User: What kind of surface does the minibinder cover on this target, a DUF3848 domain-containing protein from the Terrabacteria group?

Target sequence: MDDLNIKFQEKIKDNYKKYLDDLMSKEKEELINLSEEISAVRQIYKALKSGVPMENHQLEYLLKFKQPLMVLHDQCLIMENDLSYALETLINDICDKKDIEQDYPMEDDLMEPKHEGVRMC

Starting binder: SLSKKEKVAYLKAQFPAMRAEMKAEGLSEDDFQAFQRHLYFHIKKIEVEDVDAIYEENKRFALARLARAQ

Modelled complex:
């Protein structure tokens, strides 16, 4: 239970760090045009970092995305204008509908655990 | 003009071709994800007639960045 929450928190932290690192490669003109987006991504990260109640099956599903932070940011913006619902409602909809997987990079699926002789060392 | 829901449906229909074109030009999935994020962030303000211009502008920046990394 706490393991899934810890993994999720570490992953969104890594997603946010990668987002910031990618921004450092952009030109000033491009960054100016992104200023409002940068603020919005930061706000979603802060909200998730503060904690959003999630069930284990929701955490497991969101962890299948390579960048769940970006998925949640994008999906929050395209919801109808019901910001009173908060992230909890959004997460329920994403995890129930499962209709956005083709739009985002997903982690490799381990449906068949193929650790085919790969040594750790 | 189209509703937000209709704009999202339009964009989702366009994305496979745009993703494939960006990949063919040497751009990464991260470059496409940045474009998708930009469009969704501005979804209320854009019209479907603007999408091609926004796509080309975002691609121009990404291609310039790719060329400099050579």
């Amino acid at each position: 239970m706490d393991d899934l929450n810890i993994k999720f928190q570490e992953k969104i932290k890594d997603n946010y760090k990668k987002y910031l690192d990618d921004l450092m490669s952009k030109e000033k003109e491009e960054l100016i045009n992104l200023s409002e987006e940068i603020s919005a991504v930061r706000q979603i990260y802060k909200a998730l970092k503060s904690g959003v109640p999630m069930e284990n099956h929701q955490l497991e599903y969101l962890l299948k995305f390579k960048q769940p932070l970006m998925v949640l940011h994008d999906q929050c913006l395209i919801m109808e204008n019901d910001l009173s619902y908060a992230l909890e409602t959004l997460i329920n909809d994403i995890c129930d509908k499962k209709d956005i997987e083709q739009d985002y990079p997903m982690e490799d699926d381990l449906m068949e655990p193929k650790h085919e002789g790969v040594r750790m060392c | 003009s189209l509703s937000k829901k209709e704009k999202v449906a339009y964009l989702k229909a366009q994305f496979p071709a745009m993703r494939a074109e960006m990949k063919a030009e040497g751009l990464s999935e991260d470059d496409f994800q940045a474009f998708q994020r930009h469009l969704y962030f501005h979804i209320k303000k854009i019209e479907v007639e603007d999408v091609d211009a926004i796509y080309e502008e975002n691609k121009r920046f990404a291609l310039a960045r790719l060329a400099r990394a050579q």

Model: It is largely helical and acidic, with target residues such as E30, E37, D74 and E80 among the more hydrophobic Y19, M70, L77, I78 and Y104. None of these binders has been made or assayed, so all structures and outcomes are computed. The starting design, a helical protein of 70 residues, has no reliable predicted pose. It is the first incumbent, the best design so far, on which each candidate is built and against which it is judged.

User: What does R37Q+F41M do in the binder's second helix?

Model: The old residues' partners are unknown, and predicted affinity falls. The candidate's pose is uncertain too, and the effects of the two swaps cannot be separated.

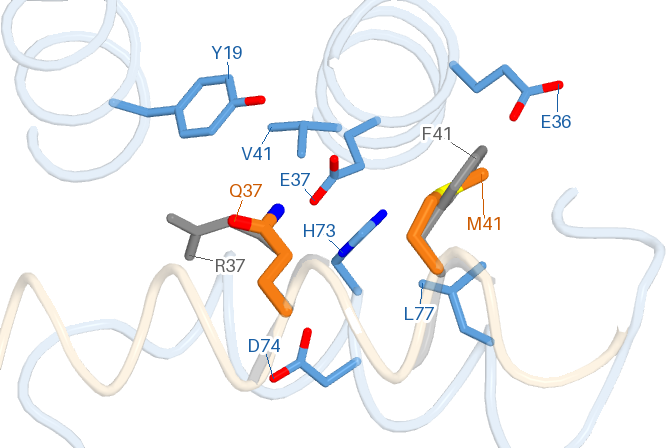
R37Q+F41M is shown with old side chains in gray, new ones in orange, and target residues including Y19, E37 and L77 in blue. Each close-up shows one of several predicted models, with close polar atoms joined by dashes; the text goes by what most predictions agree on, which may be fewer bonds.

User: And binder F41E alone?

Model: F41 has no dependable contacts to compare, and the swap is predicted to weaken binding. A charge replaces an aromatic ring, possibly costing hydrophobic burial, but the placement remains unresolved.

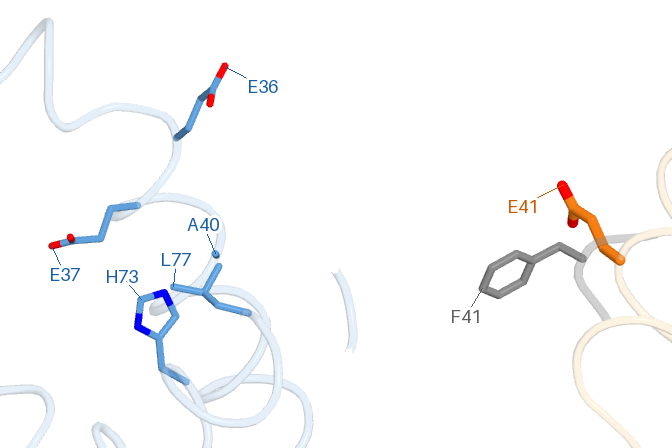
F41E is shown with target E36, E37, A40, H73 and L77.

User: What about binder R37F?

Model: With the arginine's role still undefined, predicted affinity falls. Phenylalanine gives up positive charge and flexibility, either of which might matter on an acidic surface, though no trustworthy pose confirms this.

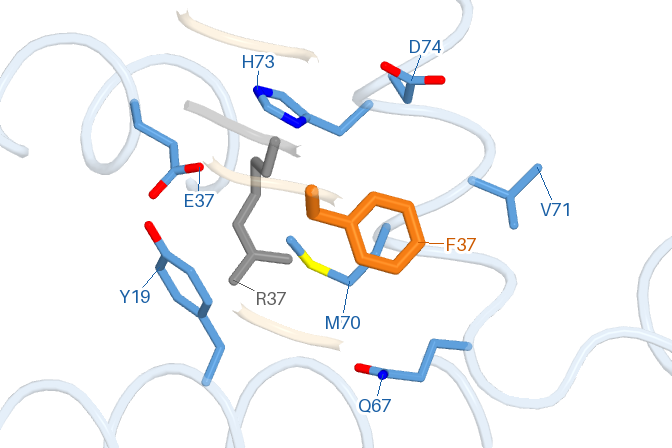
R37F is shown with target residues including Y19, M70, H73 and D74.

User: How does K12Y fare in the binder's first helix?

Model: What K12 touches is unclear, and tyrosine is predicted to weaken binding. The complex stays too uncertain to supply a reason.

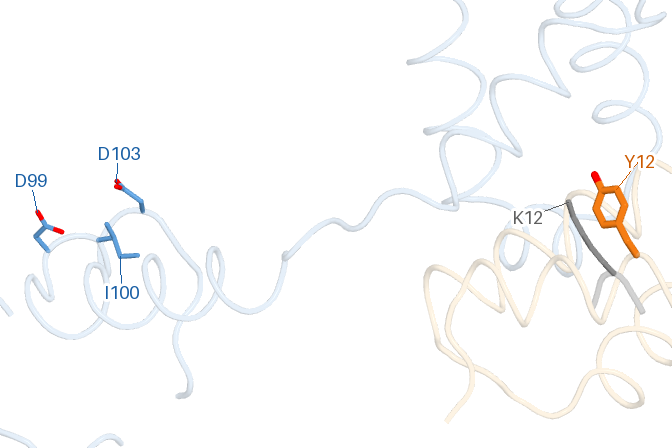
K12Y is shown with target D99, I100 and D103.

User: And K45L, in the binder's second helix?

Model: K45 has no established partner. Predicted affinity falls, perhaps through the loss of positive charge, although the leucine cannot be placed reliably.

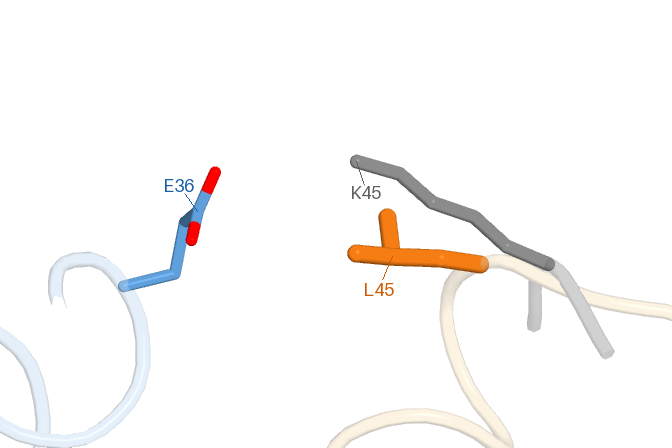
K45L is shown with target E36.

User: What does E29Q do in the same helix?

Model: The glutamate's contacts are undetermined, and its neutral counterpart is predicted to weaken binding. No clear pose emerges, but simply making the binder less negative seems insufficient.

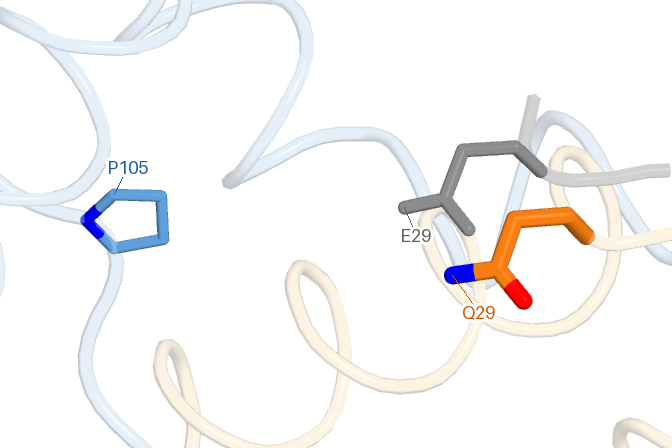
E29Q is shown with target P105.

User: What about binder R37I?

Model: Starting again from an unplaced arginine, predicted affinity falls. The docking stays ambiguous, and a branched hydrophobic residue, like the aromatic one, appears a poor substitute.

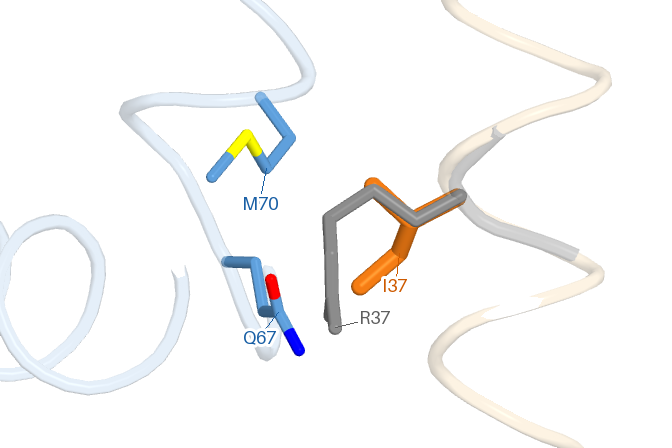
R37I is shown with target Q67 and M70, with the old binder laid onto the new pose.

User: And Y40F, also in the binder's second helix?

Model: Y40's partners are uncertain, and removing its hydroxyl is predicted to weaken binding. That group may make a useful polar interaction, but neither pose is firm enough to identify one.

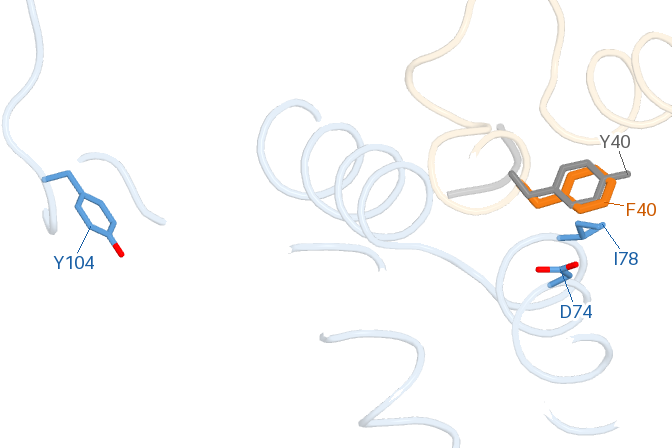
Y40F is shown with target D74, I78 and Y104.

User: What does I43V do, a turn further along?

Model: I43 has no assignable contacts in the starting design, which is still the incumbent. Predicted affinity rises sharply, and this candidate takes over. The binder now adopts a well-defined pose, in which V43 only grazes target L77. So slight a contact does not explain the gain; trimming a methyl group may let the helices settle into a better shape.

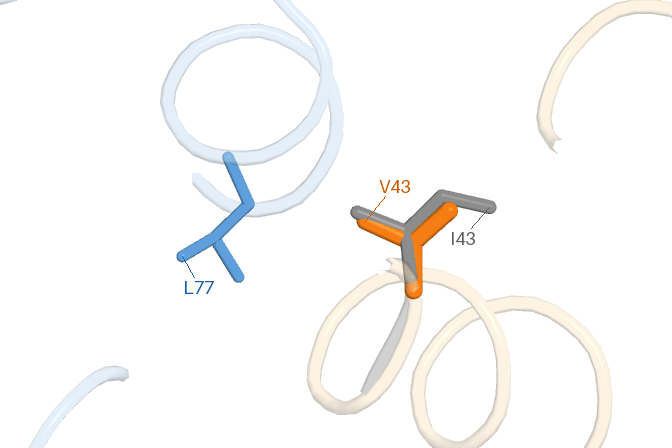
I43V is shown with target L77.

User: How about Q36M? This glutamine, in the binder's second helix, lightly brushes target D74, D103 and Y104.

Model: The swap is predicted to strengthen binding and is carried forward. M36 rests against target Y104, and binder H38 replaces R37 in packing against target E37. Methionine's flexible, nonpolar chain probably suits the tyrosine ring better than an amide does.

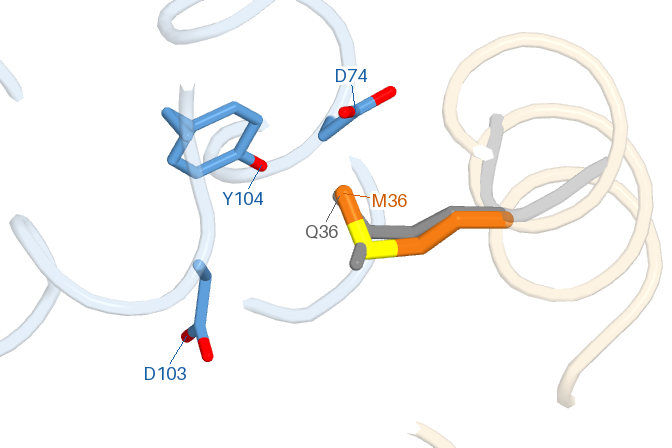
Q36M is shown with target D74, D103 and Y104.

User: And binder F41L? In the incumbent, the ring lies against target E36, E37, A40 and L77.

Model: Predicted affinity falls steeply. Leucine keeps only L77, while binder H38 loses target E37 and binder R37 shifts from target Y19 toward E37 and D74. The smaller side chain apparently cannot span the patch that the flat ring covers.

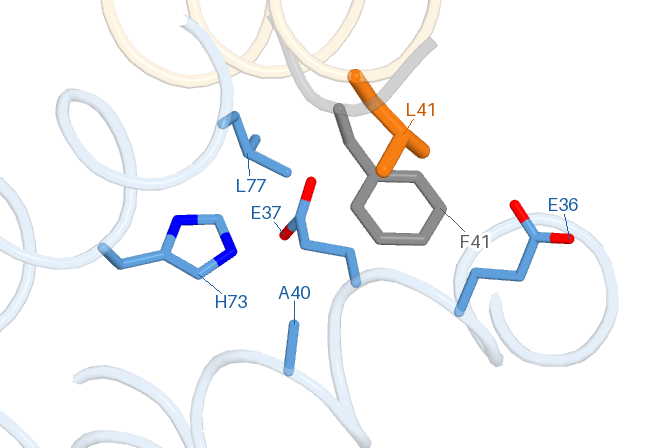
F41L is shown with target E36, E37, A40, H73 and L77.

User: What about D52P+F61L in the binder's third helix? D52 has no lasting target contact, and F61 leans on target E30.

Model: Predicted affinity rises, and both swaps join the incumbent. P52 also lacks a steady partner, L61 just skims E30, and binder R19 gains a hydrogen bond to the backbone of target Q102. Proline might stiffen the local backbone, or leucine might ease the fit near E30, but neither can be credited alone.

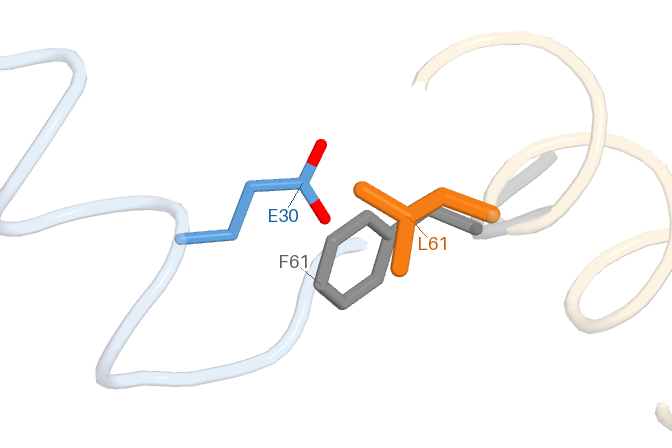
F61L is shown with target E30.

User: And binder K4V+F41Y? K4, in the first helix, hydrogen-bonds to the backbone of target L77 and M79, packs against I78 and forms a salt bridge with D82. F41 covers the same patch as before.

Model: The pair is predicted to weaken binding greatly. V4 touches target I78 and E80 and makes a backbone hydrogen bond to E80, but the lysine's polar links vanish. Y41 hydrogen-bonds to target E36 while losing E37 and A40. Either the missing charge or an awkward hydroxyl could be responsible.

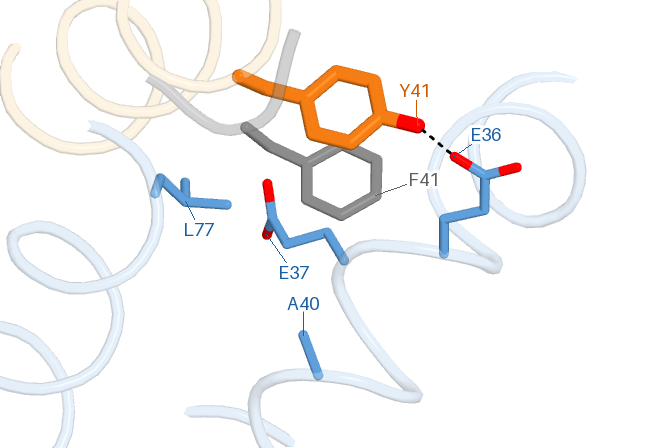
F41Y is shown with target E36, E37, A40 and L77.

User: What does binder K5I+H38Q do? K5, in the first helix, packs and forms a salt bridge with target E80. H38, in the second, packs and hydrogen-bonds with target E37.

Model: Predicted affinity falls a long way. I5 finds no steady partner, Q38 scarcely reaches E37, and binder R37 leaves target Y19. Losing partners for the target's carboxylates is a plausible cause, though each swap's share is unknown.

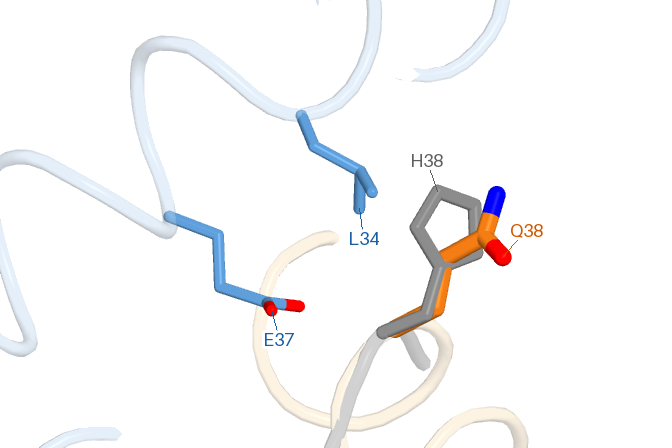
H38Q is shown with target L34 and E37.

User: How about K44E? This lysine, in the binder's second helix, forms a salt bridge with target D82.

Model: Predicted affinity is essentially unchanged, so the incumbent stays. E44 makes no persistent contact, which suggests that the bridge contributes little, as is common for charge pairs exposed to water.

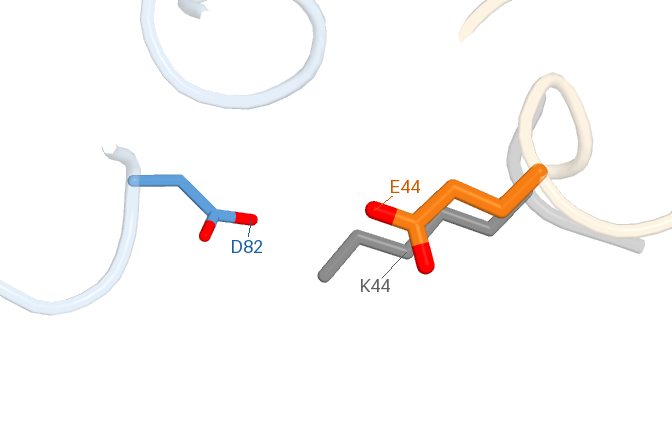
K44E is shown with target D82.

User: And binder R19N+R37S? R19 reaches from the first helix to the backbone of target Q102, while R37 lies along target Y19, M70 and H73.

Model: Together they are predicted to weaken binding. N19 loses its hold, and S37 trades the packing for a hydrogen bond to target D74. New polar links form with target K66 and Q67, but seemingly do not make up for the arginines' reach. Neither swap is isolated here.

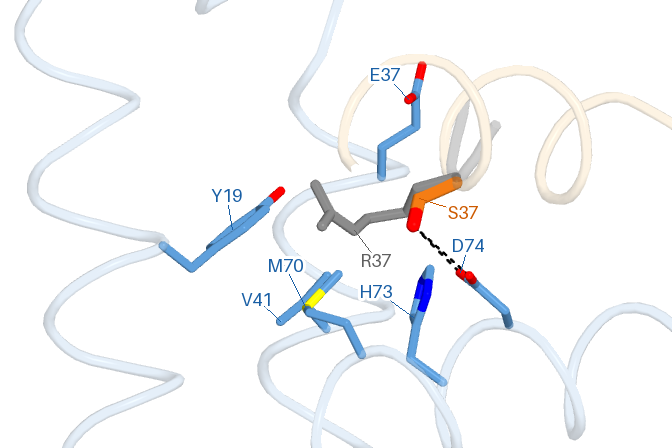
R37S is shown with target residues including Y19, M70, H73 and D74.

User: What about binder L61M, where leucine only skims target E30?

Model: Predicted affinity holds about level, and the incumbent keeps leucine. Methionine touches E30 just as lightly, so the target probably has little means of distinguishing them.

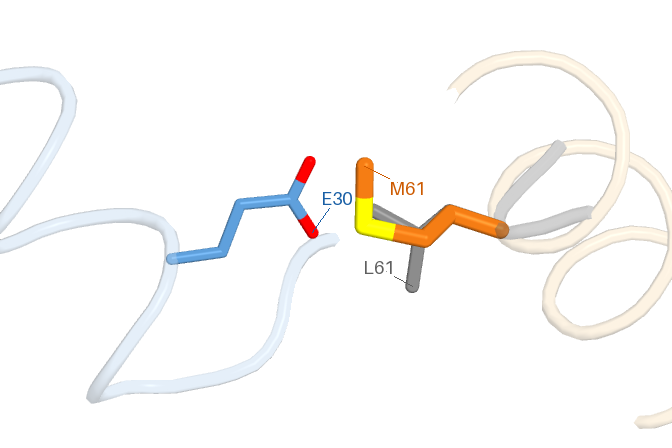
L61M is shown with target E30.

User: What does binder F41P do, replacing the ring that meets target E36, E37, A40 and L77?

Model: Predicted affinity falls sharply, and the pose is no longer well defined. Proline removes the broad packing surface and, lacking a backbone amide hydrogen, may also distort the helix.

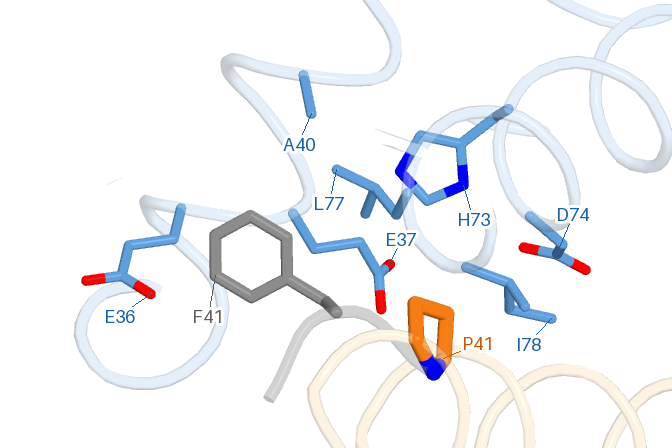
F41P is shown with target residues including E36, E37, A40 and L77.

User: And binder E29F? The glutamate sits against target P105.

Model: It is predicted to weaken binding greatly. F29 still meets P105, but binder Q33 loses that contact, and binder R19 and R37 let go of target Q102 and Y19, respectively. The ring may nudge the interface out of register. Bulk is unlikely to be the whole story, since E29Q also lowers predicted affinity in the starting design.

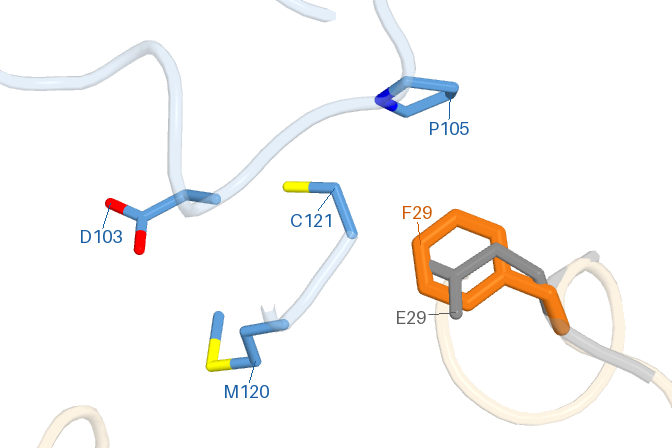
E29F is shown with target D103, P105, M120 and C121.

User: Which design comes out best overall?

Model: The incumbent carrying I43V+Q36M+D52P+F61L does, with a confidently modelled interface and a predicted affinity far above that of the start.

Its sequence: SLSKKEKVAYLKAQFPAMRAEMKAEGLSEDDFQAFMRHLYFHVKKIEVEDVPAIYEENKRLALARLARAQ

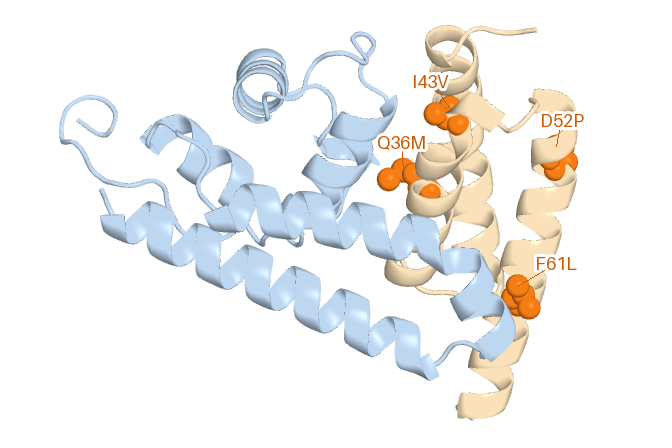
The whole final complex is shown with the target in pale blue, the binder in pale orange, and side chains that differ from the start as orange spheres.

User: What does this target want from a binder?

Model: The predictions favor an interface built around the binder's second helix. They prefer phenylalanine at 41 to span target E36, E37, A40 and L77, methionine at 36 against target Y104, and valine over isoleucine at 43, despite its minimal contact. Binder Y40 lies against target D74 and I78, and the long side chain of binder R37 covers target Y19, M70 and H73. Several of the largest predicted losses coincide with R37 leaving Y19, so that contact may mark a well-seated binder.

Around this core, the predictions favor positive charges and hydrogen-bond donors at binder K4, K5, R19 and H38, although that evidence comes from paired swaps, as does the support for P52 with L61. Binder position 44 tolerates a charge reversal, and 61 accepts leucine or methionine. The predictions argue against replacing binder F41, R37 or E29, and against trading its first-helix lysines for uncharged residues. On the less certain evidence of the starting design, they also favor keeping binder K45 and the hydroxyl of Y40.